Shaping a nanobody against a Nakamurella acetyltransferase

The target is a predicted GNAT-superfamily acetyltransferase from Nakamurella, or possibly one domain of it.

Target sequence: MLWSTTQSHPDAARRTIRDPLRAALSPGCVTIPDMTGSKGEHVIEHLEAQRRFRLSVDGAEAAVLDYLERPGVRDVTHTYADPRFRGTGAASELVQRVFDDTRARGLKIVPSCPYIPVWVSRHPDEKDLIAR

Starting nanobody: QVQLQESGGGLVQPGGSLRLSCAASGRISEDYASSWFRQAPGKEREFVAVAEWSDDSTFYADSVQGRFTVSRDDAKNTVYLQMNSLKPEDTAVYYCAIIPVDYDVGFQTYWGQGTQVTVSA

A model of the two together, with the target as the first chain:
């Protein structure tokens, strides 16, 4: 008996899952994330002691940016994005927040990570934050 | 896996010009951008220029704006850096880089081995 008739997506791939029967198929075996925002809520944290910004989607680390502090600048040395979050814009959203935070603090960016110049080429109004 | 080889460096007088080439061993897709970095003795590597494949978007470091131009020849799988009005402070090893335009498409940055440019009177 199929009990998975859902209201919002009756025949969308639902969950019938990939397997011949049901993922975790008794009522007590179904683990459906029910967290608020579980459908892609992005949380960005600035881990200042670690010199790191992190974007999480439902508790999973989707993108990370590392920097070094130098007088007047943040030297962005590493940027990572998890491919499982393709199409969500996680890396770009994270870089935007790093630029916004850096600007608010009166600092500049040194783009040692090669991704940063590529991102700036797509966001030319942020060019003024790049250190000379 | 892509391998990059820069060439065209050398010794030049201030005010002179050079054109650097970066030949790629594999095809460079539109999901990547081409960039140049440079490293002077005793300094950290610094950004010089980037050009996106999918359109003609470019971005240059302020120190080279108006003097350097990035271009490419897709048939030869080669990227160029035209350097005009060279100054002693442009002296560095120049590196070509191939960078994903978005981490949705890949995470590997490919670097060349570098070519020396020396500008001295």
């Amino acid at each position: 008996m199929l009990w998975s008739t859902t209201q919002s997506h009756p025949d969308a791939a639902r969950r019938t899952i990939r397997d011949p029967l049901r993922a975790a198929l008794s009522p007590g075996c179904v683990t459906i994330p029910d967290m608020t925002g579980s459908k892609g809520e992005h949380v960005i944290e600035h881990l200042e002691a670690q010199r790191r910004f992190r974007l999480s989607v439902d508790g999973a680390e989707a993108a990370v940016l590392d920097y070094l502090e130098r007088p007047g600048v943040r030297d962005v040395t590493h940027t990572y994005a998890d491919p499982r979050f393709r199409g969500t814009g996680a890396a770009s959203e994270l870089v935007q927040r790093v630029f916004d935070d850096t600007r608010a603090r009166g600092l500049k960016i040194v783009p040692s990570c090669p991704y940063i110049p590529v991102w700036v080429s797509r966001h030319p109004d942020e060019k003024d934050l790049i250190a000379r | 896996q892509v391998q990059l080889q820069e060439s065209g460096g050398g010794l030049v007088q201030p005010g002179g010009s050079l054109r650097l080439s970066c030949a790629a061993s594999g095809r460079i897709s539109e999901d990547y951008a081409s960039s140049w970095f440079r490293q002077a003795p005793g300094k950290e590597r610094e950004f010089v220029a980037v050009a996106e494949w999918s359109d003609d978007s470019t971005f240059y470091a302020d120190s080279v704006q108006g003097r350097f131009t990035v271009s490419r020849d897709d048939a030869k799988n080669t990227v160029y850096l035209q350097m005009n009005s060279l100054k002693p402070e442009d002296t560095a090893v120049y590196y070509c880089a191939i960078i994903p335009v978005d981490y949705d498409v890949g995470f590997q940055t490919y670097w060349g081995q570098g070519t020396q440019v020396t500008v001295s009177a």

The site spans a helical stretch of the target, from Pro114 to Arg122, and a neighboring strand and loop, from Thr79 to Gly87. The nanobody's framework and CDR2 loop meet the helical stretch, while CDR3 reaches across both regions. Numbering is sequential along each chain, and mutations always refer to the binder. All structures and binding effects described here are computed rather than measured. Each round is compared with the working design, the best so far.

The first round makes F59T/I99R/V101D/D104T. Phe59 covers the target's Pro117, Val120, Ser121, Lys127 and Ile130, Ile99 and Val101 meet its Val118, and Asp104 its Arg86 and Gly87. The variant is predicted to come out far behind the starting design. No reliable pose emerges, plausibly because polar and charged groups replace several hydrophobic contacts at once.

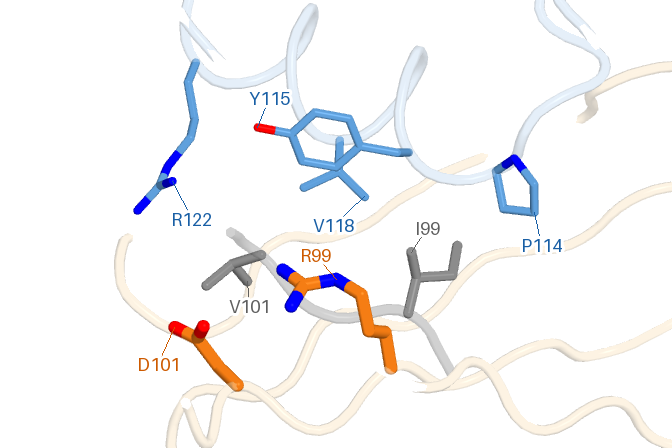
I99R and V101D (old side chains gray, new orange) are shown near the target's Pro114, Val118 and Arg122 (blue). Dashes in these pictures mark polar contacts in a single prediction; the description keeps to bonds found in a majority of the models.

Round two tests Y103G/Q108E. Tyr103 lies against the target's Thr79, Ala81, Ala91 and Tyr115, while Gln108 has no steady partner. The variant is predicted to bind better and becomes the working design. The pose shifts, and the Gly103 backbone hydrogen-bonds to the target's Arg122, while Glu108 remains free. Glycine's flexibility may let CDR3 settle differently, though neither mutation is tested alone.

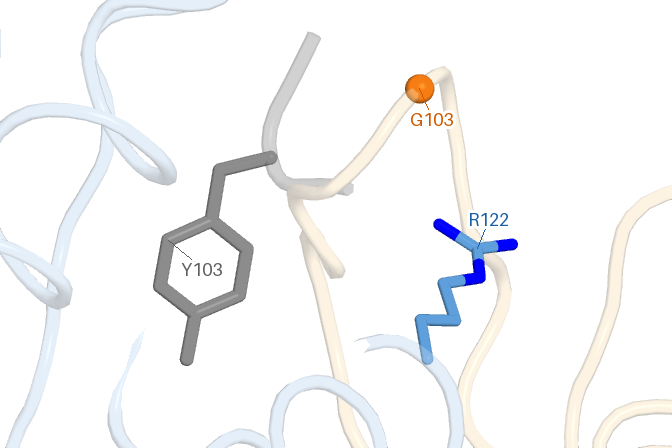
Y103G is shown with the target's Arg122.

Next comes A33G/S54P/V101R/T109S. Ala33 touches the target's Val118, Val101 grazes it, Thr109 meets its Pro114, and Ser54 is free. With these mutations, the modelled complex is less stable. Gly33 and Ser109 give up packing, and Arg101 sits beside the target's Arg122, where like charges probably repel.

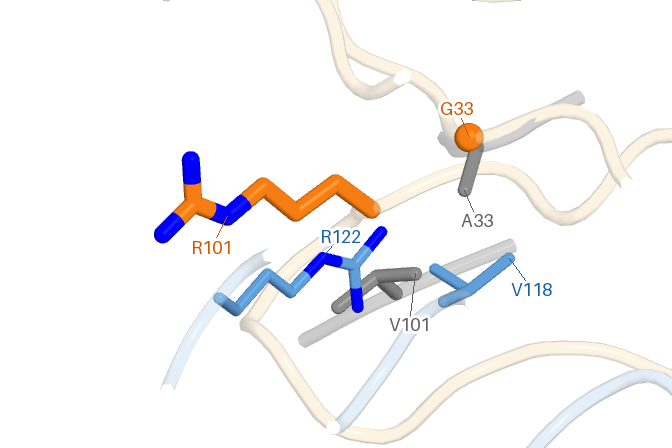
V101R and A33G are shown with the target's Val118 and Arg122.

Round four makes T58V/G103L/D104T. Thr58 hardly reaches the target, whereas Gly103 and Asp104 both engage its Arg122, the latter through a salt bridge. On this prediction, binding would be much weaker. Leu103 occupies the patch that Tyr103 once held, and Thr104 moves to the target's Arg86. Losing both links to that Arg122 may outweigh the new packing.

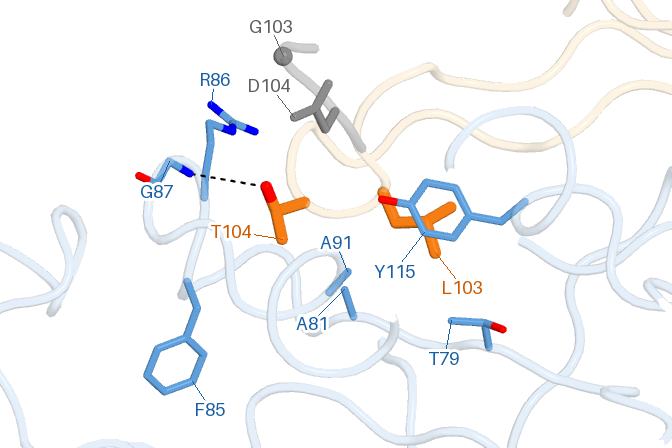
D104T and G103L are shown with the target's Thr79, Ala81, Arg86 and Tyr115.

In D102H/G103L/E108M, Asp102 starts at the edge of the target's Arg86 and Gly87, Gly103 bonds to its Arg122, and Glu108 is free. This variant should come out behind the working design. Leu103 again packs against the target's Thr79, Ala91 and Tyr115 in a shifted pose, suggesting that filling this patch from position 103 does not repay the rearrangement.

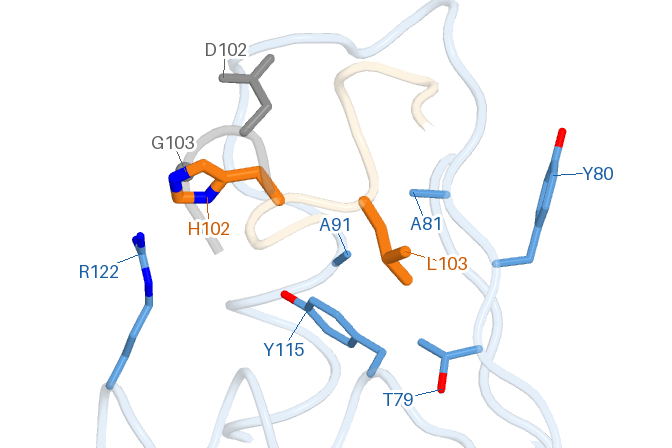
G103L and D102H are shown with the target's Thr79, Ala91, Tyr115 and Arg122.

Round six tests F59W/F107Y. Phe59 rests on the target's helical stretch, and Phe107 on its Pro83 and Arg86. The variant is predicted to bind worse. Tyr107 adds the target's Ala81, but Trp59 and the binder's Ser57 both lose its Ser121. The larger indole may fit this surface less well.

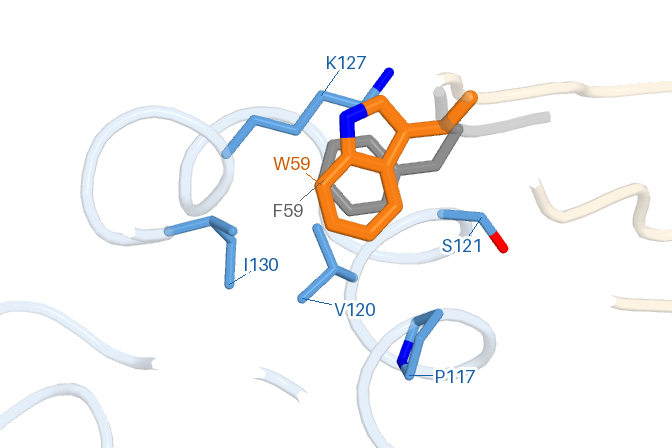
F59W is shown with the target's Pro117, Val120, Ser121, Lys127 and Ile130.

V50I/D102Y/D104E/G106A follows. Val50 contacts the target's Pro117 and Val118, Asp104 pairs with its Arg122, and Asp102 and Gly106 make only glancing contact. The resulting complex is expected to be far less stable. Tyr102 and Ala106 gain packing, but Glu104 lacks the salt bridge, and the binder's Ala33, Ser57 and Phe59 lose contacts. The added bulk may disturb the fit.

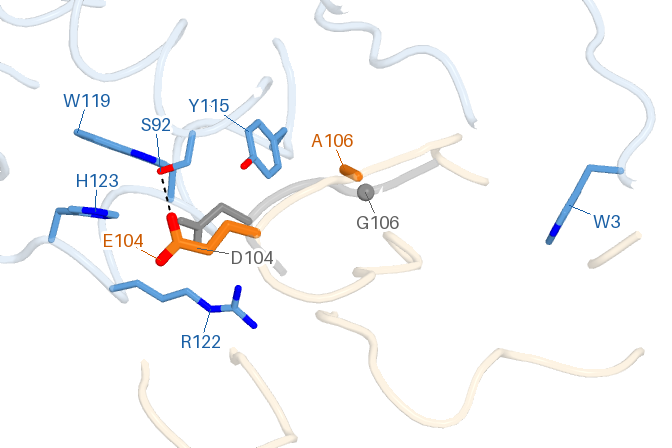
D104E and G106A are shown with the target's Ser92, Tyr115 and Arg122.

Round eight makes V50Y/V105F/F107T. Val50 sits on the target's Pro117 and Val118, Val105 on its Ala91, and Phe107 on its Pro83 and Arg86. These mutations would make predicted binding much weaker. No dependable pose is found, perhaps because aromatic rings cannot fit where the valines did.

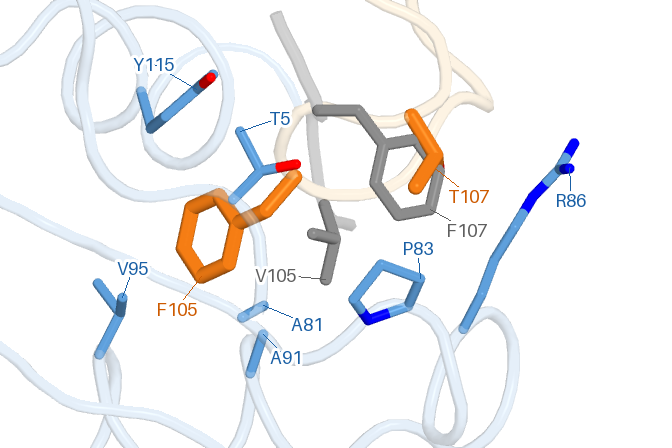
V105F and F107T are shown with the target's Pro83, Arg86 and Ala91.

With E52D/D55E/V105A/G106S, the residues replaced are Glu52, paired with the target's Arg122, Val105, touching its Ala91, and the largely unengaged Asp55 and Gly106. The variant is predicted to come out ahead, and all four mutations are kept. Asp52 retains the salt bridge, Glu55 packs against the same arginine, and Ala105 meets the target's Arg86. The binder's Ser54 and Ser57 gain hydrogen bonds to the target's Arg122 and Ser121, respectively, so a better polar fit in CDR2 is a likely contributor.

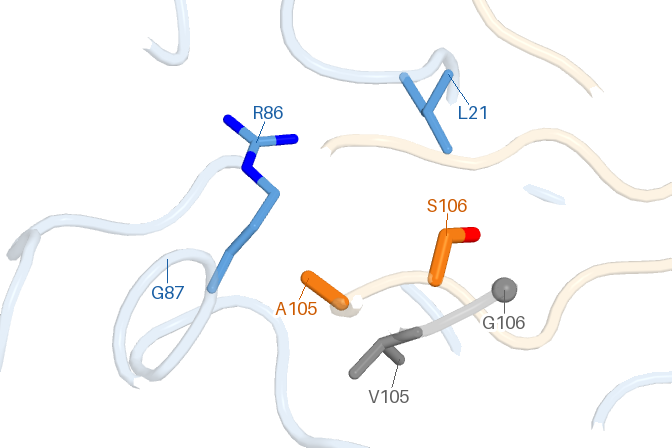
V105A and G106S are shown with the target's Arg86 and Gly87.

Round ten tests S57T/D104V. Ser57 hydrogen-bonds to the target's Ser121, and Asp104 contacts its Ser92 and Tyr115. The variant is modelled to bind about as well and is not adopted. Thr57 preserves the bond, while Val104 packs on the target's Ala81, Ala91 and Tyr115, possibly offsetting lost hydrogen bonds to its Arg122.

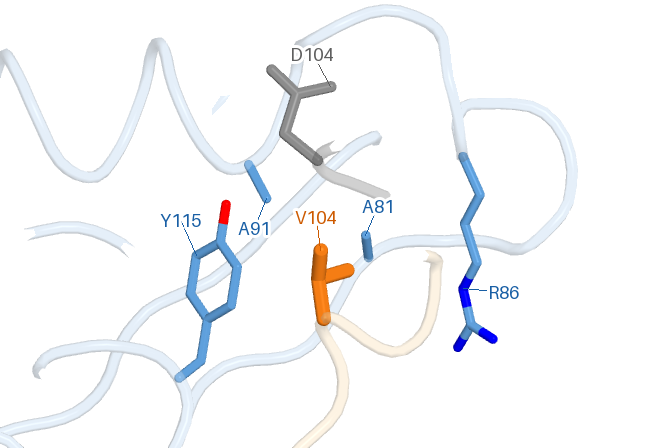
D104V is shown with the target's Ala81, Ala91 and Tyr115.

Next is S54N/E55D/S57G/I99Y. Ser54 and Glu55 engage the target's Arg122, Ser57 its Ser121, and Ile99 its Pro114. The computed complex is much less stable. The three CDR2 contacts all but vanish, and Tyr99 moves to the target's Tyr115 and Val118. Both the dismantled polar network and the bulky ring could be responsible.

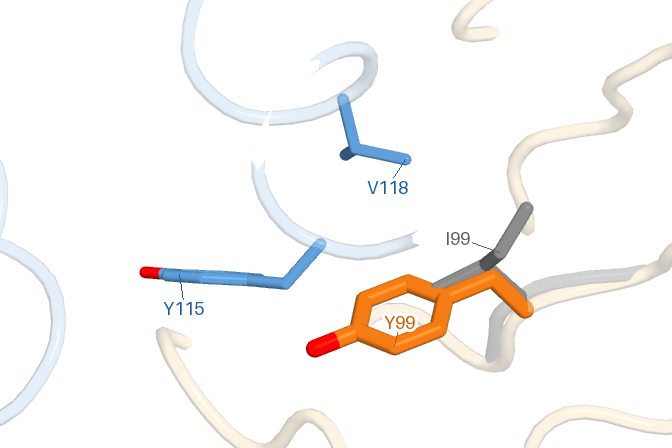
I99Y is shown with the target's Tyr115 and Val118.

Round twelve makes I99V/D104G/F107S. Ile99 touches the target's Pro114, Asp104 its Ser92 and Tyr115, and Phe107 now has no steady partner. Binding is predicted to be stronger, and this becomes the working design. Val99 reaches both Pro114 and Val118 on the target. The binder's Gly103 leaves the target's Arg122 for a backbone hydrogen bond with its Ala81, and Asp102 forms another with its Gly87. A second glycine may allow this main-chain pairing.

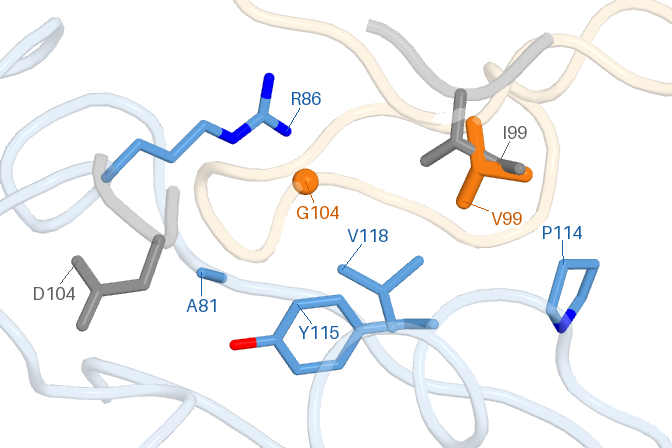
D104G and I99V are shown with the target's Ala81, Arg86, Pro114 and Val118.

In S57A/Y110M, Ser57 starts bonded to the target's Ser121, and Tyr110 is free. The variant should come out level with the working design, which stays. Ala57 keeps the packing without the hydrogen bond, suggesting that the hydroxyl is dispensable.

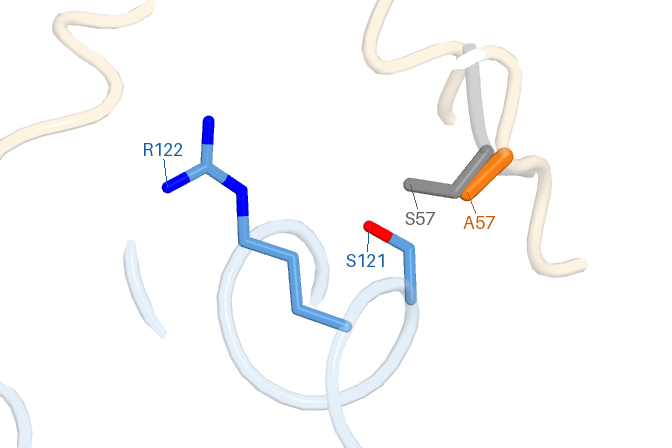
S57A is shown with the target's Ser121 and Arg122.

Round fourteen tests V50L/D52L/F59R. Val50 and Phe59 share the target's Pro117, and Asp52 pairs with its Arg122. The variant is predicted to bind far worse. Both leucines contact the target's Val118, and Arg59 keeps only its Ser121. Although the binder's Glu55 takes over the salt bridge, the lost hydrophobic cover is probably costly.

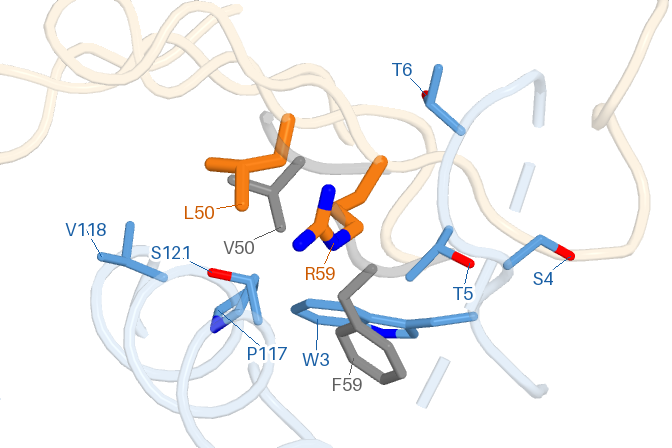
F59R and V50L are shown with the target's Pro117, Val118 and Ser121.

V101T/G103R/T109S alters Val101, on the target's Val118, Gly103, bonded to its Ala81, and Thr109, on its Pro114. The complex is expected to be less stable. Thr101 and Ser109 only brush their partners, and the Arg103 backbone bonds to the target's Gly87 instead. Thinner packing and a displaced loop may both contribute.

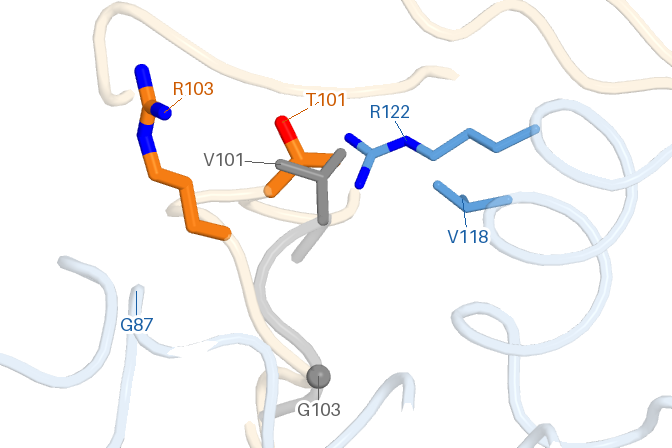
G103R and V101T are shown with the target's Gly87, Val118 and Arg122.

Round sixteen makes S107G/T109V. Ser107 is free, and Thr109 rests on the target's Pro114. On this prediction, binding would be essentially no different, so neither is kept. Val109, similar in shape to threonine, holds the same contact, while a new framework salt bridge may balance lost CDR3 contacts.

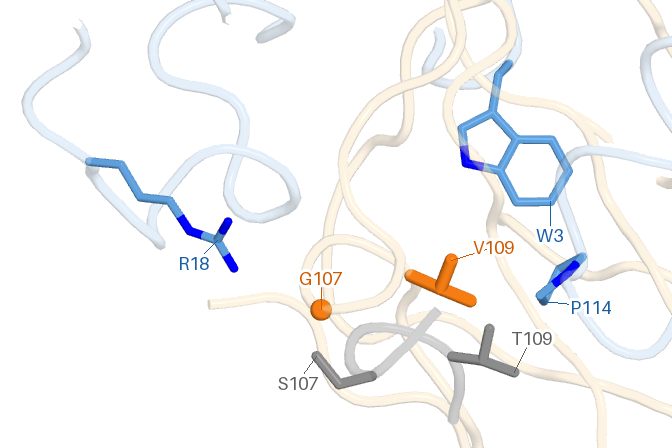
S107G and T109V are shown with the target's Trp3, Arg18 and Pro114.

The best design is that of round twelve. It carries E52D/D55E/I99V/Y103G/D104G/V105A/G106S/F107S/Q108E and is predicted to bind far better than the start, with a confidently modelled interface.

Final nanobody: QVQLQESGGGLVQPGGSLRLSCAASGRISEDYASSWFRQAPGKEREFVAVADWSEDSTFYADSVQGRFTVSRDDAKNTVYLQMNSLKPEDTAVYYCAIVPVDGGASSETYWGQGTQVTVSA

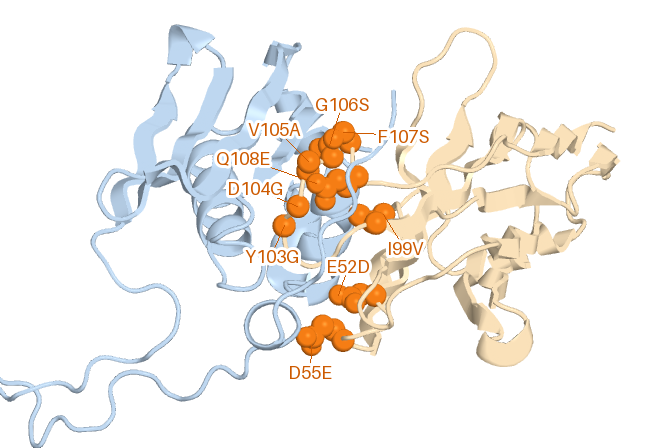
The final complex is shown with the target pale blue, the binder pale orange and the changed side chains as orange spheres.

The predictions favor close-fitting hydrophobic cover for the target's Pro114, Pro117 and Val118, supplied by the binder's Ala33, Phe37, Phe47, Val50, Phe59, Val99, Val101 and Trp111, with threonine or valine at 109. They favor acidic and hydroxyl side chains around the target's Arg122, as in the binder's Asp52, Ser54 and Glu55, and a small residue at 57. In CDR3, small residues from 103 to 106 appear to let the backbone pair with the target's Thr79, Ala81 and Gly87, while the binder's Glu108 pairs with the target's Arg86. They disfavor replacing the binder's Phe59, enlarging position 50, putting bulk or charge at 99 or 101, and giving up Gly103. Because every round combines mutations, these single-position preferences remain inferences.